A minibinder for a Hirschia dioxygenase, mutant by mutant

The surface this binder covers is a stretch of β-strands, bordered by loops and helices, that mixes hydrophobic side chains with polar and charged ones. It belongs to an Fe2OG dioxygenase domain-containing protein from Hirschia. All the structures and binding outcomes here come from computer modelling, not from experiment.

Target sequence: MTDYSDIRTQAARKGLFETPIAQCRLQNADGFMADIRKLILDKQAEDPEGVGRSNVGGWHSDVDMLHWGGAAAQKLADTVIAVARRMSAFPGGSHDDYHWLCQMWANVSGAGASNHLHMHPGNLWSGALYVDMGGAEANPELGGAFYFEDPRYPLVNMHNTRFRFANADGTPMQVMPEVRPAAGDILMFPAWLRHGVKPYHGDGVRISVAFNIDAVLK

Starting binder: SIEEEIEEVRELLRRRIKDKGLAERIYNEMMKAMEKLPEGKQKTVLLVVRKAAREGSASMALNFLKEYK

Folding the sequences together gives this model.
Amino acid sequence: MTDYSDIRTQAARKGLFETPIAQCRLQNADGFMADIRKLILDKQAEDPEGVGRSNVGGWHSDVDMLHWGGAAAQKLADTVIAVARRMSAFPGGSHDDYHWLCQMWANVSGAGASNHLHMHPGNLWSGALYVDMGGAEANPELGGAFYFEDPRYPLVNMHNTRFRFANADGTPMQVMPEVRPAAGDILMFPAWLRHGVKPYHGDGVRISVAFNIDAVLK
Amino acid sequence: SIEEEIEEVRELLRRRIKDKGLAERIYNEMMKAMEKLPEGKQKTVLLVVRKAAREGSASMALNFLKEYK
């Protein structure tokens, strides 16, 4: 008689292919944040049309903020490049073997504004400094949430749309996770990661500075 | 040839950088930087300036070219 009732398993959870996300908070930055806010709103007043990209409603500056944003824009670029360098590796080489490039622009969003799902091909890192959340920090019902799309979707649930893999804490893994940064936060993620901003319904403004970062071998 | 690449980048700057004075400044600074460089490094300069032009970003090009002043 064969009895297998004593068989037990011992399992360990491991993950592979993690997507690197950095969320940073500026320190000692009250004056800097006030300066950035003012120069963005001044630029919007000077160029109220802006440009069209992923924005639906709202205002998108030209992509030359490093030209019109003075010392504050340059400090932000230096800061996010430093984070990108710490998050990057070049097997057999050095970060100093590369020219680090940054492109930067501003967004100002009022009621009903959003950003379409998109990504930034031809770069390594993308991200944003969140300047003013338009009240959404205190009241998430105002919308304006930043979100990602899992790059493996729909491969993970082709025939069973109710199925989710579980996180370590048992909660379901999300296909389109939201992030709710506060003013002063920098969010940085791989440029191949699709992302967007849900509609903002508040009566204030959402203000952010977005950036792309690349590295080119010397 | 690198001469053909230079001309392609110049035309791209003219089309994609709205401020004509800035486009010409970028071209002139690119050429100054390239005068000092061996051919392999000249190609790196062309790569970066071409990227900036495709993206419409004069500031990317000018900020990069500061390294050669």

The starting binder is a helical protein of 69 residues that meets the target mainly through its third and fourth helices. Each mutant is built on the best design so far and compared with it.

What does L47→A + E55→M + F64→A do? In the binder's third helix, L47 rests against target V216 and E55 against target Q103, while F64 in the fourth covers target H99 and L101. Predicted binding is improved, and all three mutations are kept. A47 only grazes V216, and A64 retains H99. M55 stays against Q103 and adds a backbone hydrogen bond to it. Binder M60 now reaches Q103 too, and binder E67 forms a salt bridge with target K218, though a few contacts elsewhere go. Less bulk may let the helices settle differently, but no single mutation can take the credit.

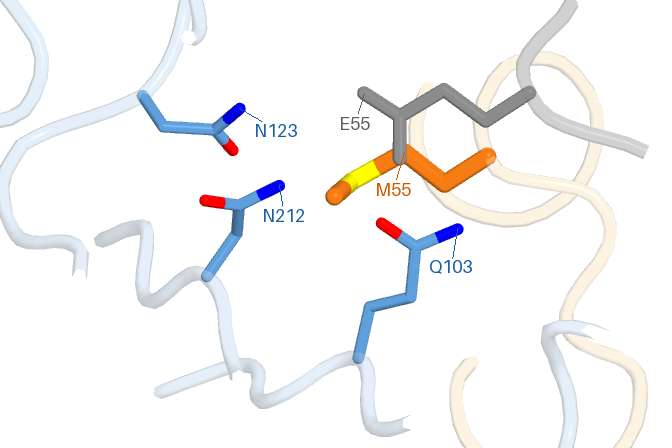
E55→M near target Q103, N123 and N212, with the old side chain gray, the new one orange and target residues blue. Here and below, any dashes link polar atoms that lie close in one sampled model; the description keeps to bonds found in a majority of the models.

How about S57→I, in the loop between those helices? The serine hydrogen-bonds to target D64. This mutant is a poorer predicted binder and is dropped. Isoleucine touches target V63, D64 and Q103 but has no hydroxyl to offer. Binder K51 and M55 also lose hydrogen bonds, suggesting that the branched side chain nudges the third helix out of place.

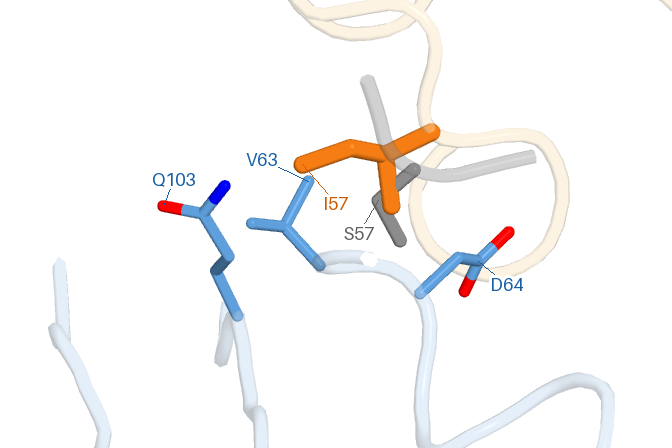
S57→I with target V63, D64 and Q103.

Does E67→Q matter? This fourth-helix glutamate lies against target H99, hydrogen-bonds to it and pairs with target K218. Predicted binding is sharply reduced, and the complex no longer has a reliable modelled arrangement. Glutamine is nearly the same shape but neutral, so the lost attraction to K218 is a likely cause. E67 stays.

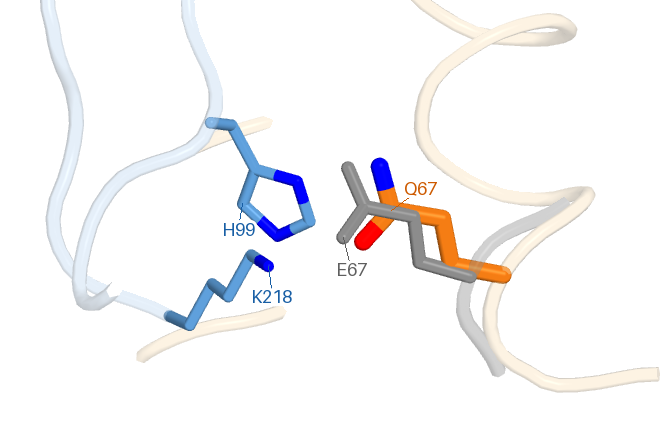
E67→Q beside target H99 and K218.

What about M55→Q + N63→Y + E67→D? M55 contacts target Q103, N63 in the fourth helix just brushes target Q74, and E67 engages target H99 and K218. The combination is predicted to be severely damaging and is discarded. With no trustworthy placement of the binder, there are no new contacts to read. Aspartate may be too short to reach K218, but either of the other mutations could be responsible.

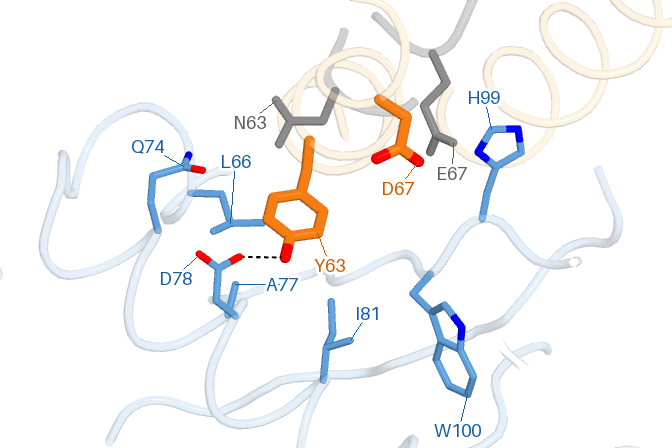
N63→Y and E67→D among target residues including Q74, D78 and H99.

And K51→R + M60→F + E67→D? K51, in the third helix, lies along target L101 and V216, hydrogen-bonds to target N123 and the G122 backbone, and forms a salt bridge with target D214. M60, in the fourth, covers target L101, C102 and Q103, and E67 again starts beside H99 and K218. Predicted binding is reduced, so none is adopted. The binder's position becomes uncertain. Both charges are preserved, which hints that length and shape matter, though the three effects cannot be separated.

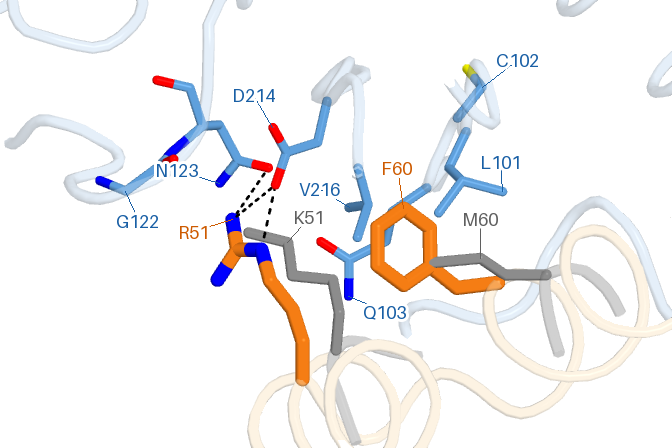
K51→R and M60→F with target residues including L101, Q103, N123 and D214.

What happens with A64→F, a return to the starting residue? The alanine sits against target H99. The result is a much poorer predicted binder, with no convincing docked position, and A64 remains. The starting design accommodated this ring, so its effect apparently depends on the residues at binder positions 47 and 55. Perhaps the resettled helices leave it no room.

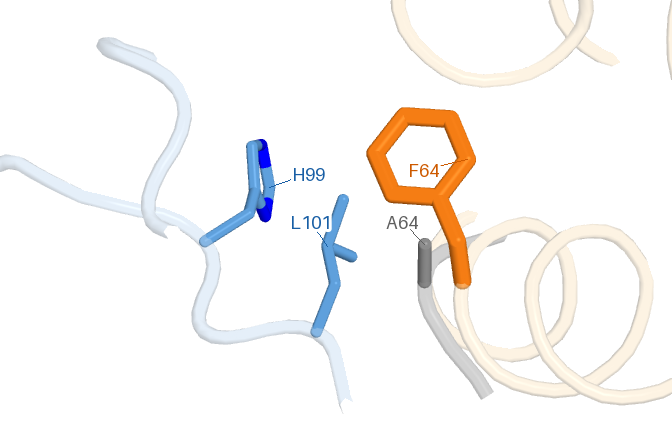
A64→F next to target H99 and L101.

What comes of R54→E? This third-helix arginine makes no lasting contact with the target. The mutation is predicted to be advantageous and is carried forward. The glutamate makes no lasting contact either. Binder M55 gains target L101, while binder S59 leaves target L66 and binder E67 loses its hydrogen bond to H99. These small shifts offer no clear explanation.

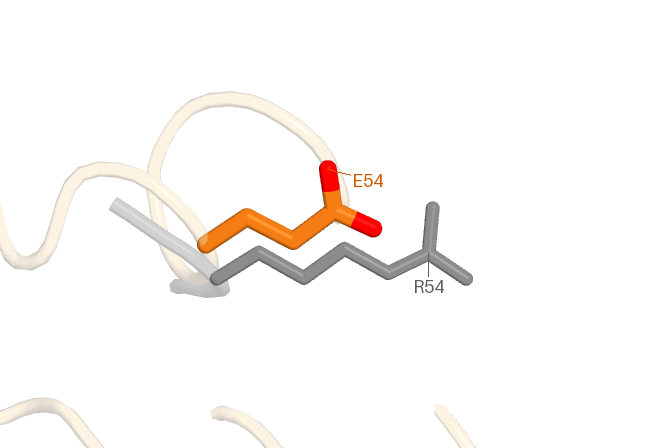
R54→E, with no target residue near enough to draw.

How does K41→H fare? From the third helix, the lysine hydrogen-bonds to the backbone of target K218. Predicted binding is greatly reduced, and K41 is retained. The model cannot place this mutant with confidence. Histidine, shorter and mostly uncharged, probably cannot stand in for the lysine's flexible reach.

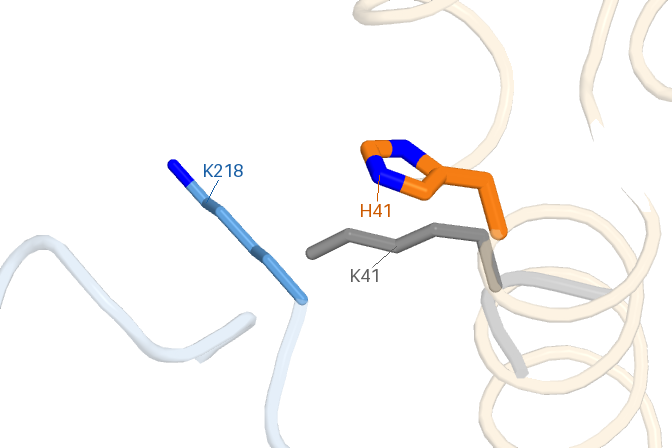
K41→H beside target K218.

What is the effect of N63→K? The asparagine makes only glancing contact with target Q74. This is a far better predicted binder, and it becomes the best design so far. The lysine lies near target D78, hardly touching it, while binder K18 loses a salt bridge to target D62 and binder S57 its hydrogen bond to target D64. Direct contacts do not account for the gain, but a positive charge plausibly suits this acidic area.

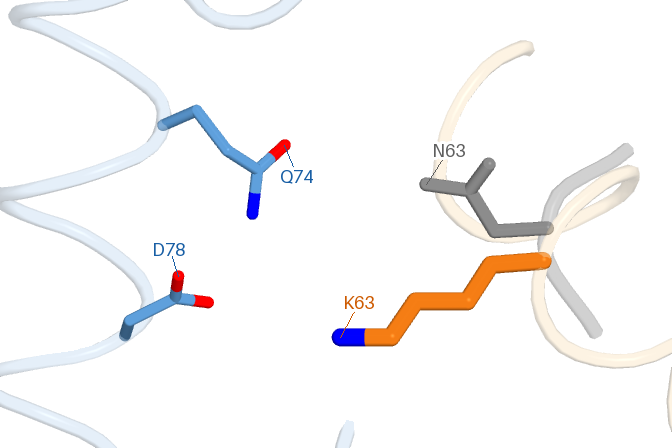
N63→K with target Q74 and D78.

What about K51→N? The lysine spans target L101 and V216 and bonds with target G122, N123 and D214. The swap is predicted to be very damaging and is set aside. No dependable complex emerges. Asparagine can hydrogen-bond, but it lacks both the long hydrocarbon stem and the positive charge, which likely work together here.

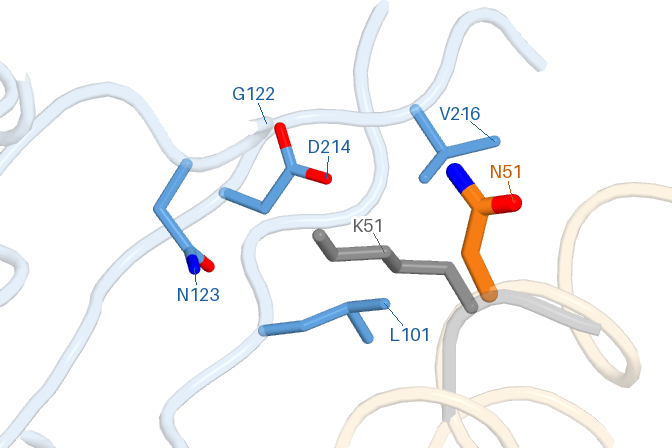
K51→N among target L101, G122, N123, D214 and V216.

Does G56→K change anything? This loop glycine barely meets target V63 and D64. Predicted binding is improved, and the lysine is kept. It lies along target D62, V63 and D64 and makes a salt bridge with D62. Binder K18 now pairs with both aspartates, and binder S57 hydrogen-bonds to the backbone of target C102. The acidic loop appears to welcome another positive charge.

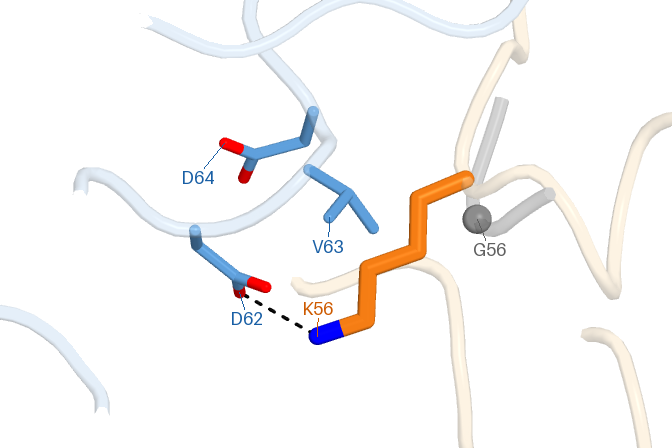
G56→K alongside target D62, V63 and D64.

What follows from D19→E + K51→H + A64→R? D19, in a binder loop, skims target H67. K51 holds target L101, N123, D214 and V216, and A64 abuts target H99. The mutant is a far poorer predicted binder and goes no further. Its docking is too uncertain to interpret. Losing K51 and enlarging A64 each hurt the prediction before, so both are suspects, while D19→E cannot be judged.

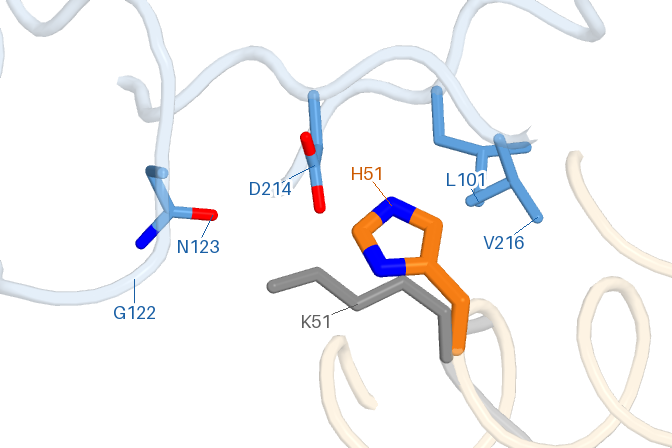
K51→H, overlaid on the earlier design's pose, with target L101, N123, D214 and their neighbors.

How about K56→F? The lysine runs along target D62, V63 and D64, pairing with D62. Predicted binding is heavily reduced, so K56 stays. Phenylalanine touches only V63. Binder M55 picks up target N212 and I213, but binder K18, S57 and S59 each lose a polar interaction. A hydrophobic ring seems a poor match for a loop flanked by aspartates.

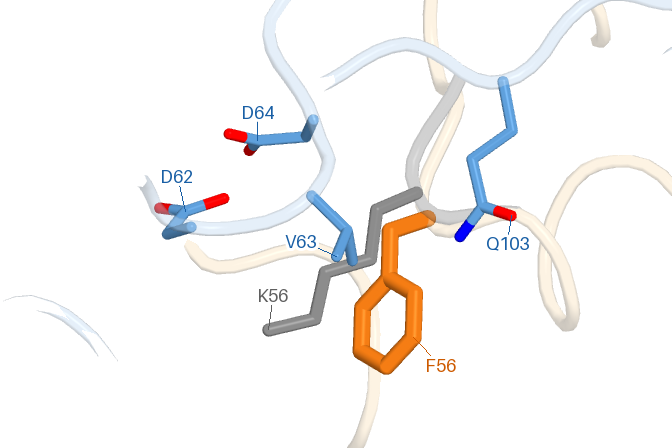
K56→F with target D62, V63, D64 and Q103.

And K41→Y + M55→S + M60→F? K41 bonds to the backbone of target K218, M55 covers target L101, C102 and Q103, and M60 touches target L66, L101 and C102. Together the mutations are predicted to be highly damaging, and they are rejected. The binder has no well-defined position. Swapping the flexible methionines for a small polar residue and a rigid ring may spoil the fit, although replacing K41 alone was already costly in the model.

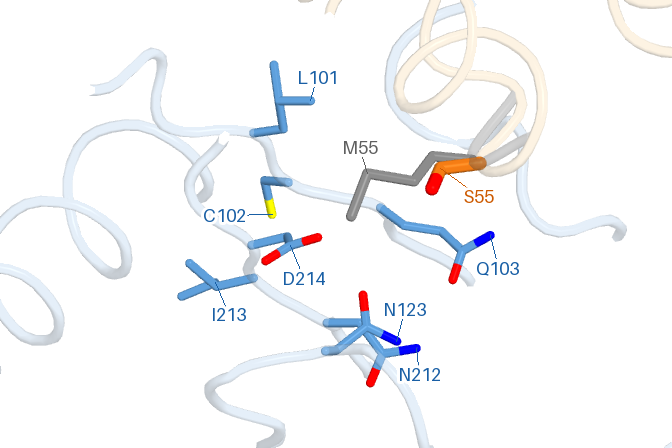
M55→S, overlaid on the earlier design's pose, with target residues including L101, C102 and Q103.

What does the reversal E54→R do? The glutamate now just grazes target Q103. Predicted binding is essentially unchanged, and E54 is left in place. Arginine grazes Q103 in the same way. Either charge is tolerated in this background, so the earlier gain is weak evidence that the position needs an acid.

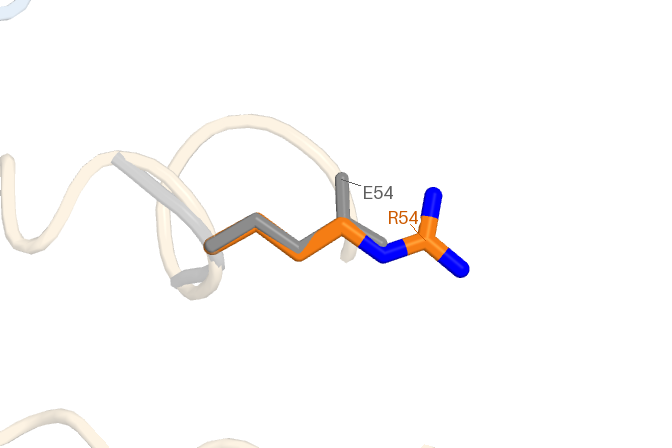
E54→R, with no target residue close enough to show.

What about K63→E? In the best design so far, this lysine has come to form a salt bridge with target D78. The mutation is predicted to be strongly damaging and is not kept. Glutamate finds no stable partner, and binder K56 and K18 lose salt bridges to target D62 and D64, respectively. Repulsion from D78 is a likely reason, fitting the predicted order here of lysine over both asparagine and glutamate.

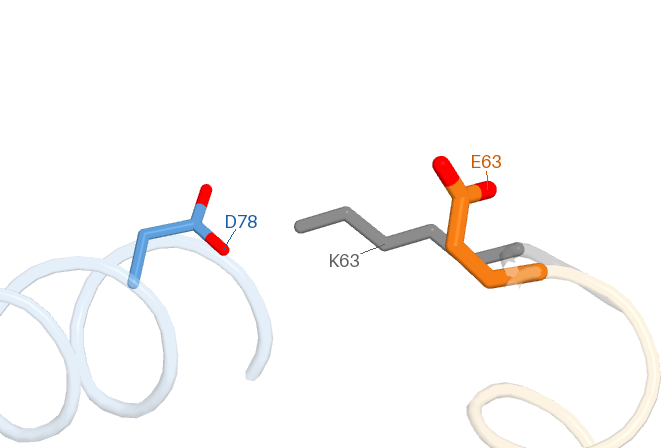
K63→E beside target D78.

The best design overall carries L47→A + R54→E + E55→M + G56→K + N63→K + F64→A. It is a far better predicted binder than the start, and its interface is modelled with confidence.

Final binder: SIEEEIEEVRELLRRRIKDKGLAERIYNEMMKAMEKLPEGKQKTVLAVVRKAAEMKSASMALKALKEYK

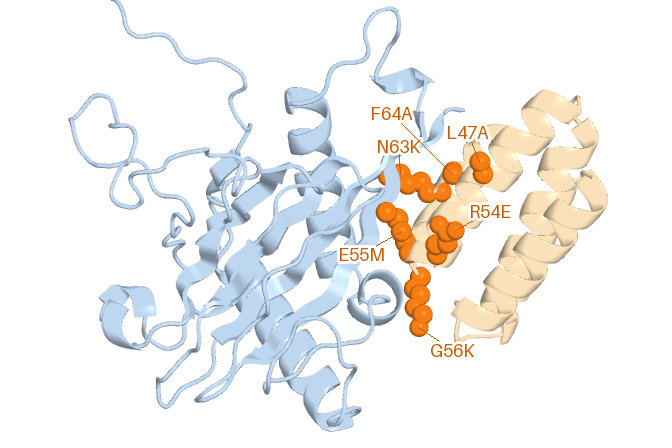
The final complex, with the target pale blue, the binder pale orange and side chains that differ from the start as orange spheres.

What does this target want from a binder? The predictions favor positive charge facing its aspartates: binder K51 at D214, K63 at D78, and K56 and K18 at D62 and D64. At target K218, they favor binder E67 for the side chain and K41 for the backbone. Between these polar anchors, binder V48, M55 and M60 cover the strand around target L101, though their individual contributions are untested. Binder A64 and Y68 sit against target H99, and position 54 accepts either charge.

The predictions argue against shortening K51, putting histidine at 41, neutralizing E67 or placing an acid at 63. They also disfavor bulky hydrophobic residues at 56 and 57 and, with A47 and M55 in place, a large side chain at 64.